Interviewer: A phenylalanine on a helix, surrounded by oily and charged neighbours, marks this site on a Clostridium phage protein.

The target is: MDNNILRQAEHSLAVHEVKSATTELKEFIPSLVELNKTVYTEMLNQGFDEQQAFKFSCEYTLKTVFQGN

The starting binder, a nanobody, is: QVQLQESGGGLEQAGDSLRLSCAASGLTSSTGDMGWFRQAPGKEREFVAYIFYGSGSTYYTNSVKGRFTISRDNAKNTVYLQMNSLKPEDTAVYYCARLDPSRGVTPLGMVAYWGQGTQVTVSS

A model of the two together, with the target as the first chain:
Amino acid sequence: MDNNILRQAEHSLAVHEVKSATTELKEFIPSLVELNKTVYTEMLNQGFDEQQAFKFSCEYTLKTVFQGN
Amino acid sequence: QVQLQESGGGLEQAGDSLRLSCAASGLTSSTGDMGWFRQAPGKEREFVAYIFYGSGSTYYTNSVKGRFTISRDNAKNTVYLQMNSLKPEDTAVYYCARLDPSRGVTPLGMVAYWGQGTQVTVSS
Repeated sequence: MDNNILRQAEHSLAVHEVKSATTELKEFIPSLVELNKTVYTEMLNQGFDEQQAFKFSCEYTLKTVFQGN
Repeated sequence: QVQLQESGGGLEQAGDSLRLSCAASGLTSSTGDMGWFRQAPGKEREFVAYIFYGSGSTYYTNSVKGRFTISRDNAKNTVYLQMNSLKPEDTAVYYCARLDPSRGVTPLGMVAYWGQGTQVTVSS
């Protein structure tokens, strides 16, 4: 099998998978932003400084996306 | 049944160090986040420290940042809170908690399981 043909097929599949995942993520972006803001505000209320509250809320939001629940 | 058992609490003097342990049993998975809370007399329970599963990132309230360190040993299903430079205002019952972010967006709302609590008293 020609290595160029195999690479083109593998690239096309990878691009399709990225486009599909990106489209799904864009549909949820407003909800993720609202979640991020809510968590950030709550961390501030709990006595975290702005830097920790921001880092925590971002990590929390990303974990929610990657856990798929 | 999940159980969280704190130990290591006691009476200390200001400036002392103390290490709390929290042993978990009955867990079907070690992948949960863990945290420490505390409740002083007459006050609401407050969040103290958080450790993410996986990344191991740690977070602390301003009142303990730089003095307390949360850590975990996943092989032993145990979480620790190293408390240095203790102050009288650290006096409280300390609770270990298993956290599940899918349960809520607040630290208290994230708690899936509570420990029994261990008393820490710091005199001047």

How do they meet?

Designer: Every structure and binding outcome here is a computed prediction, not a measurement. Numbering runs sequentially along each chain, without an antibody scheme. That phenylalanine is target Phe56, and the binder's CDR2 loop lies against it, while CDR1, CDR3 and the framework meet the surrounding surface. Each trial edits the best binder so far, called the reference.

Interviewer: Ser55 hydrogen-bonds to target Glu59, and Leu99 has no lasting target contact. Would Ser55 to Thr with Leu99 to Phe be a gain or a loss for binding?

Designer: A predicted gain, and both edits enter the reference. Thr55 keeps the hydrogen bond and Phe99 stays off the target, so the contacts don't explain it.

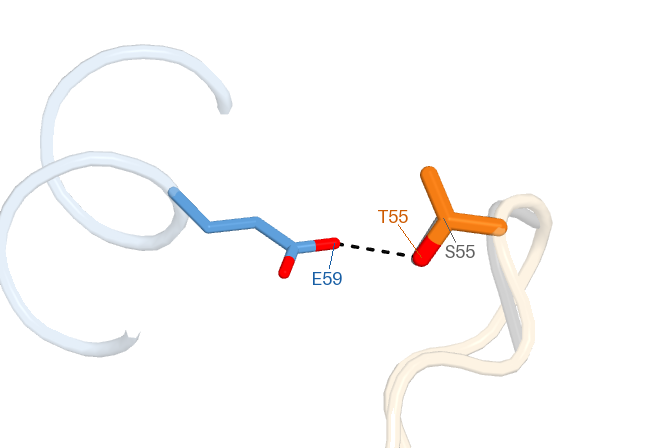
Ser55 to Thr beside target Glu59, with the old side chain gray, the new one orange and the target's residues blue. Dashes in these pictures mark polar contacts in a single prediction; the text goes by what most predictions agree on, which may be fewer bonds.

Interviewer: Asp33 forms a salt bridge with target Lys63, and Pro101 rests on target Tyr60. Does Asp33 to Tyr with Pro101 to Trp weaken the interaction?

Designer: Yes, severely in the prediction, leaving no reliable bound arrangement. The lost charge pair or the added bulk could be responsible.

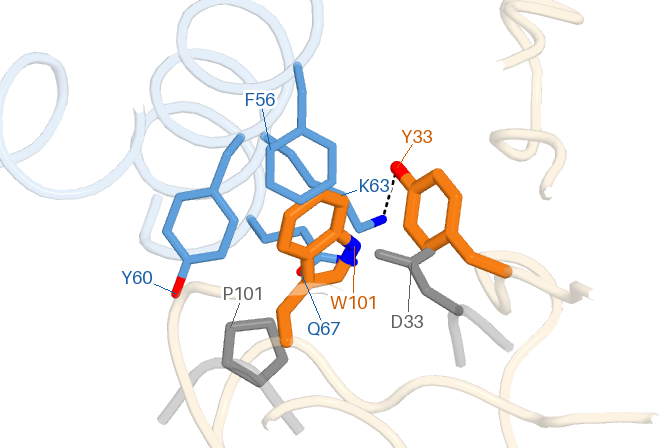
Pro101 to Trp and Asp33 to Tyr, with target Phe56, Tyr60, Lys63 and Gln67.

Interviewer: Phe52 nestles among target Phe56, Glu59, Tyr60 and Lys63. Is the Phe52 to Thr variant a weaker or stronger partner?

Designer: Weaker, as modelled. Thr52 only grazes target Glu59, and is probably too small to fill the ring's space.

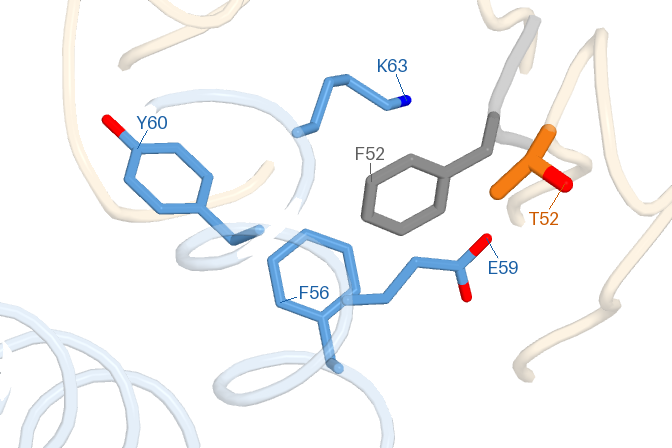
Phe52 to Thr, with target Phe56, Glu59, Tyr60 and Lys63.

Interviewer: Val105 leans on target Leu35 and Thr38. Would Val105 to Thr be a gain or a loss?

Designer: A computed gain, so it joins the reference. Thr105 just brushes target Leu35, Val39 and Tyr60. Binder Thr61 and Leu108 pick up target Gly47 and Gln46 respectively, but other contacts disappear, leaving the cause unclear.

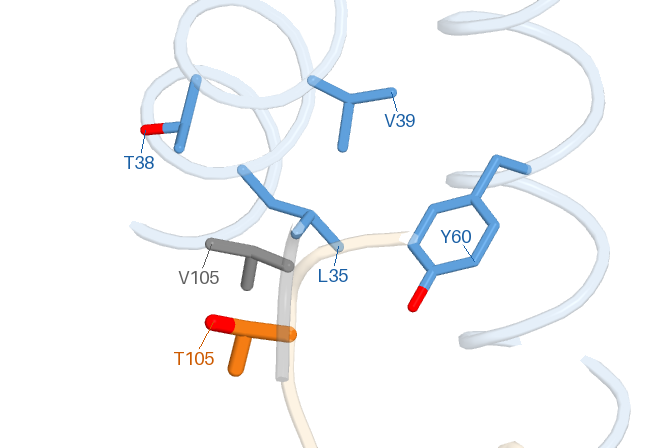
Val105 to Thr, with target Leu35, Thr38, Val39 and Tyr60.

Interviewer: Tyr59 lies across target Phe48, Gln52, Lys55 and Phe56 and hydrogen-bonds to Glu59. Pro107 meets target Val39, Met43 and Phe56. Does Tyr59 to Asp with Pro107 to Ala weaken the interaction?

Designer: Yes, predicted binding falls sharply, with no convincing placement. Both edits remove packing surface, and aspartate may also repel target Glu59.

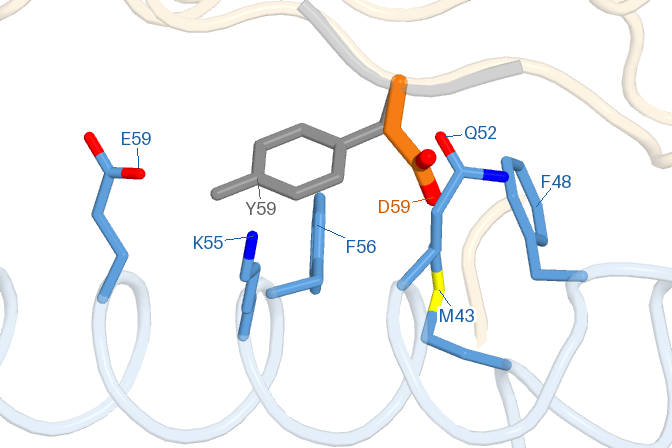
Tyr59 to Asp overlaid on the earlier design's pose, with target Phe48, Gln52, Lys55, Phe56 and Glu59.

Interviewer: Take Asp33 to Glu with Tyr59 to Arg, changing the partners of target Lys63 and Glu59. Is that variant weaker or stronger?

Designer: Far weaker, the prediction suggests, and no dependable complex emerges. Glutamate keeps the charge but may overreach, while arginine may be a poor substitute for a rigid ring.

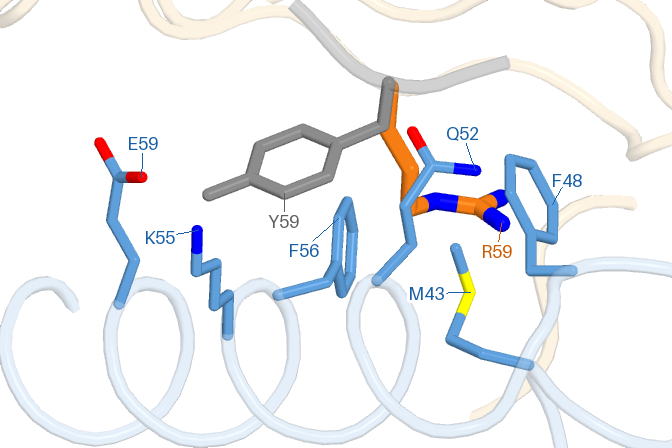
Tyr59 to Arg overlaid on the earlier design's pose, with target Phe48, Gln52, Lys55, Phe56 and Glu59.

Interviewer: Would Tyr59 to Gly alone, removing the ring from target Phe48 and Phe56, be a gain or a loss?

Designer: A predicted loss. Gly59 hardly reaches target Phe48 and Gln52, the binder shifts, and its Phe52 leaves target Tyr60. The tyrosine likely helps hold the binder's orientation.

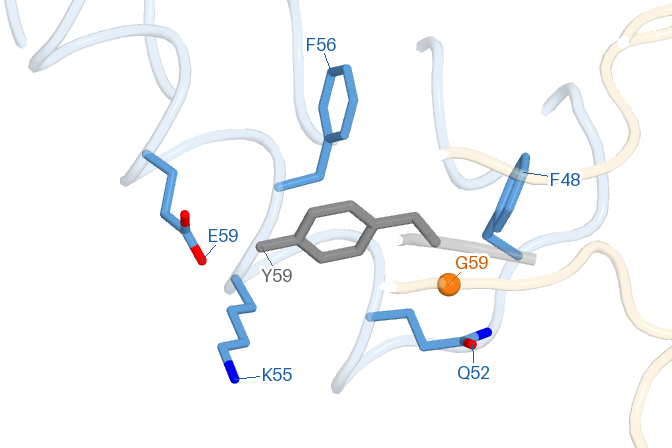
Tyr59 to Gly, with target Phe48, Gln52, Lys55, Phe56 and Glu59.

Interviewer: Thr31 skims target Lys63, and Ser102 has no regular partner. Does Thr31 to Ser with Ser102 to Thr weaken the interaction?

Designer: No, the modelled interaction is essentially unaffected, and the reference stands. Neither new residue holds on to the target, which probably explains it.

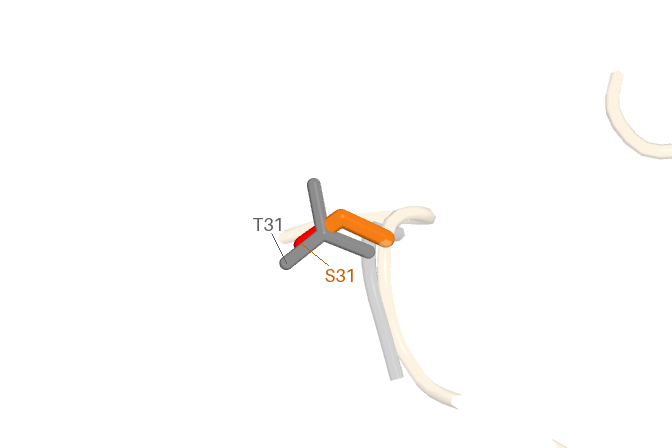
Thr31 to Ser, with no target residue near enough to draw.

Interviewer: Phe52 and Tyr59 both touch target Phe56 and Glu59. Does Phe52 to Met with Tyr59 to His make a weaker or stronger partner?

Designer: Much weaker, by prediction, with no trustworthy fit. A flexible chain and a smaller, more polar ring presumably can't reproduce the packing of two broad rings.

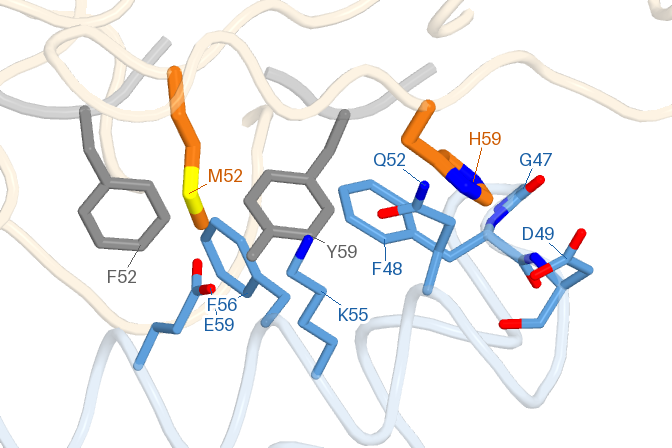
Tyr59 to His and Phe52 to Met, with target Phe48, Gln52, Lys55, Phe56 and Glu59.

Interviewer: Phe52 sits against target Phe56 and Tyr60, while Pro101 now grazes target Asn69. Would Phe52 to Leu with Pro101 to Leu be a gain or a loss?

Designer: A large computed loss, and the binder's placement is uncertain. Oiliness alone may not suffice at 52, or losing proline may loosen CDR3.

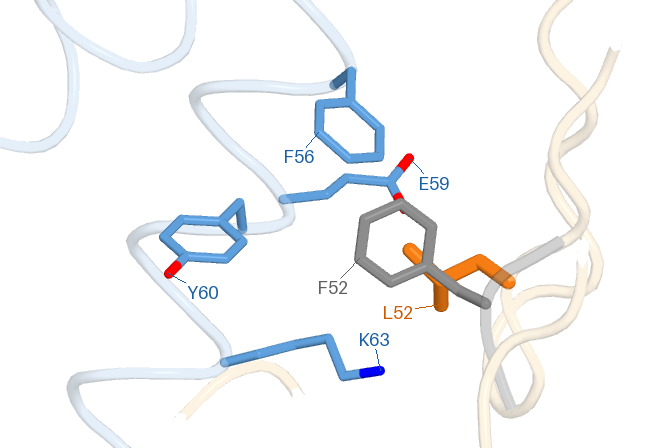
Phe52 to Leu, with target Phe56, Glu59, Tyr60 and Lys63.

Interviewer: Ser102 stays clear of the target, and Thr106 lightly meets target Thr38 and Tyr60. Does Ser102 to Arg with Thr106 to Ser weaken the interaction?

Designer: No, expected binding is about the same, and neither is kept. Arg102 finds no stable partner and Ser106 still brushes target Tyr60, so little seems at stake.

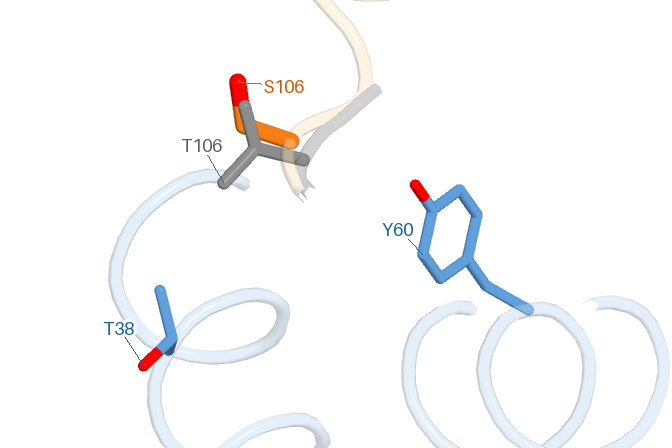
Thr106 to Ser, with target Thr38 and Tyr60.

Interviewer: Thr31 skims target Lys63, and Met110 presses on target Tyr60. Is the variant with Thr31 to Ser and Met110 to Ala weaker or stronger?

Designer: Stronger, it appears from the prediction, and both enter the reference. Ser31 and Ala110 touch those same partners faintly. Binder Thr105 gains a backbone hydrogen bond to target Tyr60, and binder Phe47 meets target Met43. Less bulk may let CDR3 settle, though neither edit is tested alone.

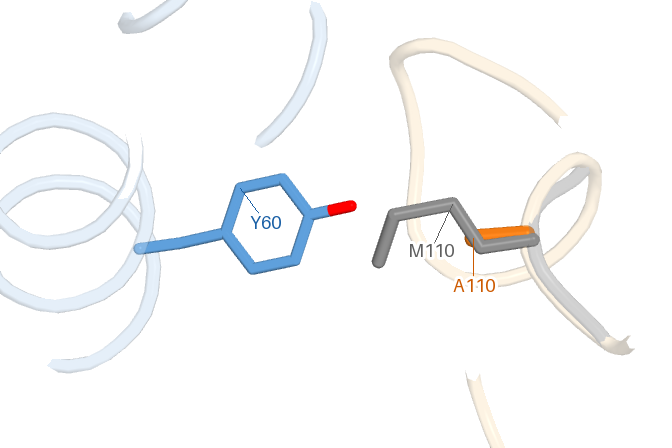
Met110 to Ala, with target Tyr60.

Interviewer: Phe52 reaches from target Phe56 to Lys63, and Tyr59 hydrogen-bonds to target Glu59. Would Phe52 to Val with Tyr59 to Phe be a gain or a loss?

Designer: A modelled loss. Phe59 preserves the ring's packing without the hydrogen bond, and Val52 scarcely reaches target Glu59 and Lys63. Either could account for it.

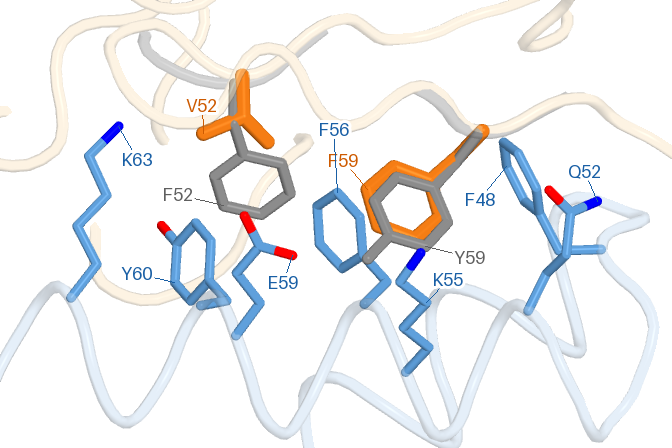
Tyr59 to Phe and Phe52 to Val, with target Phe48, Phe56, Glu59, Tyr60 and Lys63.

Interviewer: Tyr50 rests against target Phe56. Does Tyr50 to Leu weaken the interaction?

Designer: Yes, greatly, according to the prediction. Leu50 still touches target Phe56, but binder Phe47, Phe52 and Tyr59 lose target Met43, Lys63 and Gln52 respectively. The tyrosine seems to brace the neighbouring rings, a role its own contact doesn't reveal.

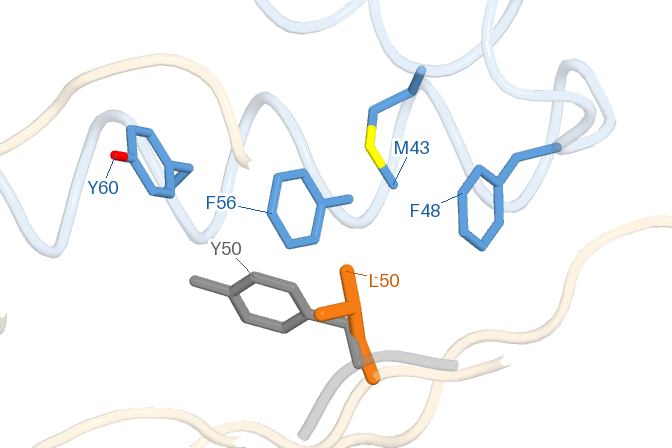
Tyr50 to Leu, with target Met43, Phe48, Phe56 and Tyr60.

Interviewer: Ser31 and Pro101 now just brush target Lys63 and Gln67 respectively. Does Ser31 to Ala with Pro101 to Gly make a weaker or stronger partner?

Designer: Apparently neither, as computed, so the reference stays. Both light contacts vanish, suggesting they contribute little.

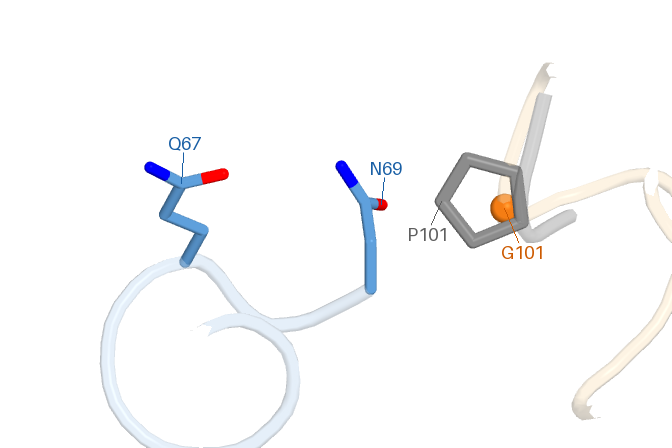
Pro101 to Gly, with target Gln67 and Asn69.

Interviewer: Leu108 lies against target Glu42 and Gln46, and its backbone hydrogen-bonds to that glutamate. Would Leu108 to Pro be a gain or a loss?

Designer: Neither one is predicted, and the edit isn't kept. Proline retains the packing but has no backbone hydrogen to donate. Other CDR3 contacts go too, perhaps offset by binder Thr106 settling on target Thr38 and Val39.

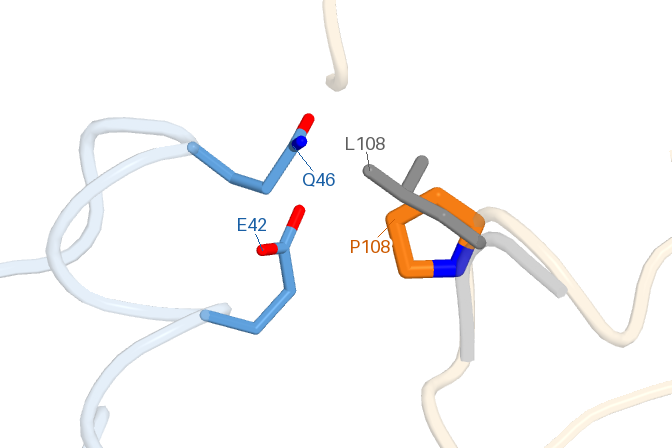
Leu108 to Pro, with target Glu42 and Gln46.

Interviewer: Thr106 hydrogen-bonds to target Glu42, and Pro107 tucks among target Val39, Met43, Phe56 and Tyr60. Does Thr106 to Ile with Pro107 to Phe weaken the interaction?

Designer: Yes, it weakens the modelled interaction. Ile106 meets target Val39, Glu42 and Tyr60, and Phe107 meets target Glu42, Met43, Gln46 and Phe56. But binder positions 106 and 108 lose their hydrogen bonds to that glutamate, which extra oily surface probably can't repay.

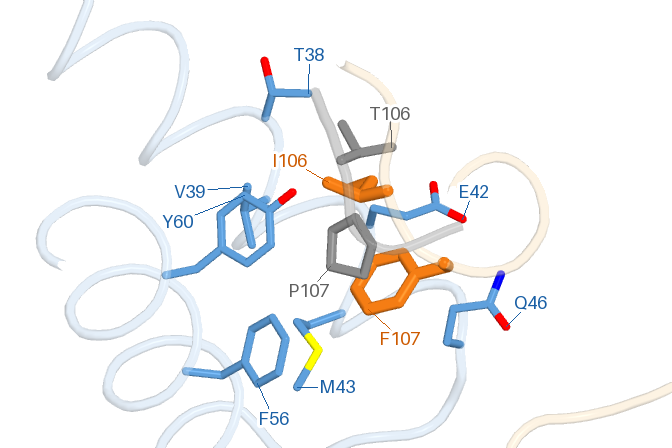
Pro107 to Phe and Thr106 to Ile, with target Val39, Glu42, Met43, Gln46, Phe56 and Tyr60.

Interviewer: Which design comes out best overall?

Designer: The one carrying Thr31 to Ser, Ser55 to Thr, Leu99 to Phe, Val105 to Thr and Met110 to Ala. Its predicted binding is far better than the start's, with moderate confidence in the interface.

Its sequence is: QVQLQESGGGLEQAGDSLRLSCAASGLTSSSGDMGWFRQAPGKEREFVAYIFYGTGSTYYTNSVKGRFTISRDNAKNTVYLQMNSLKPEDTAVYYCARFDPSRGTTPLGAVAYWGQGTQVTVSS

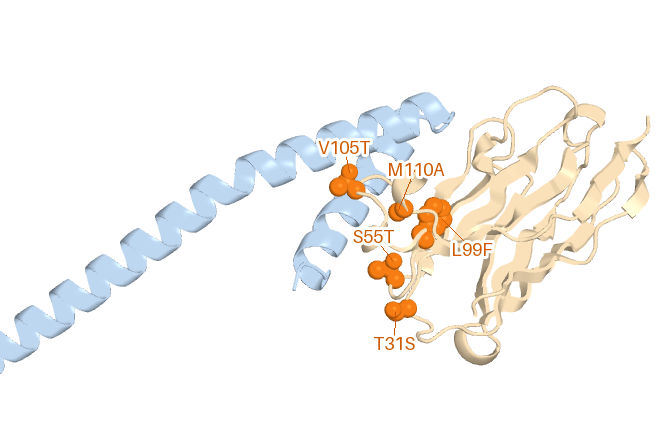
The whole final complex, with the target pale blue, the binder pale orange and side chains that differ from the start as orange spheres.

Interviewer: What does this target want from a binder?

Designer: The predictions favor aromatic rings at binder positions 50, 52 and 59, gathered around target Phe56. Polar partners surround them: binder Thr55, Ser57 and Tyr59 hydrogen-bond to target Glu59, and binder Asp33 and Lys65 pair with target Lys63 and Asp49, though neither salt bridge is tested alone.

In CDR3, they favor threonine at 105. The best design also has a compact proline at 107, hydrogen bonds from 106 and 108 to target Glu42, and a small residue at 110. Binder positions 31 and 102 look tolerant. The predictions argue against shrinking the central rings or swapping them for nonaromatic chains, and against paired bulky replacements at 33 and 101 or at 106 and 107.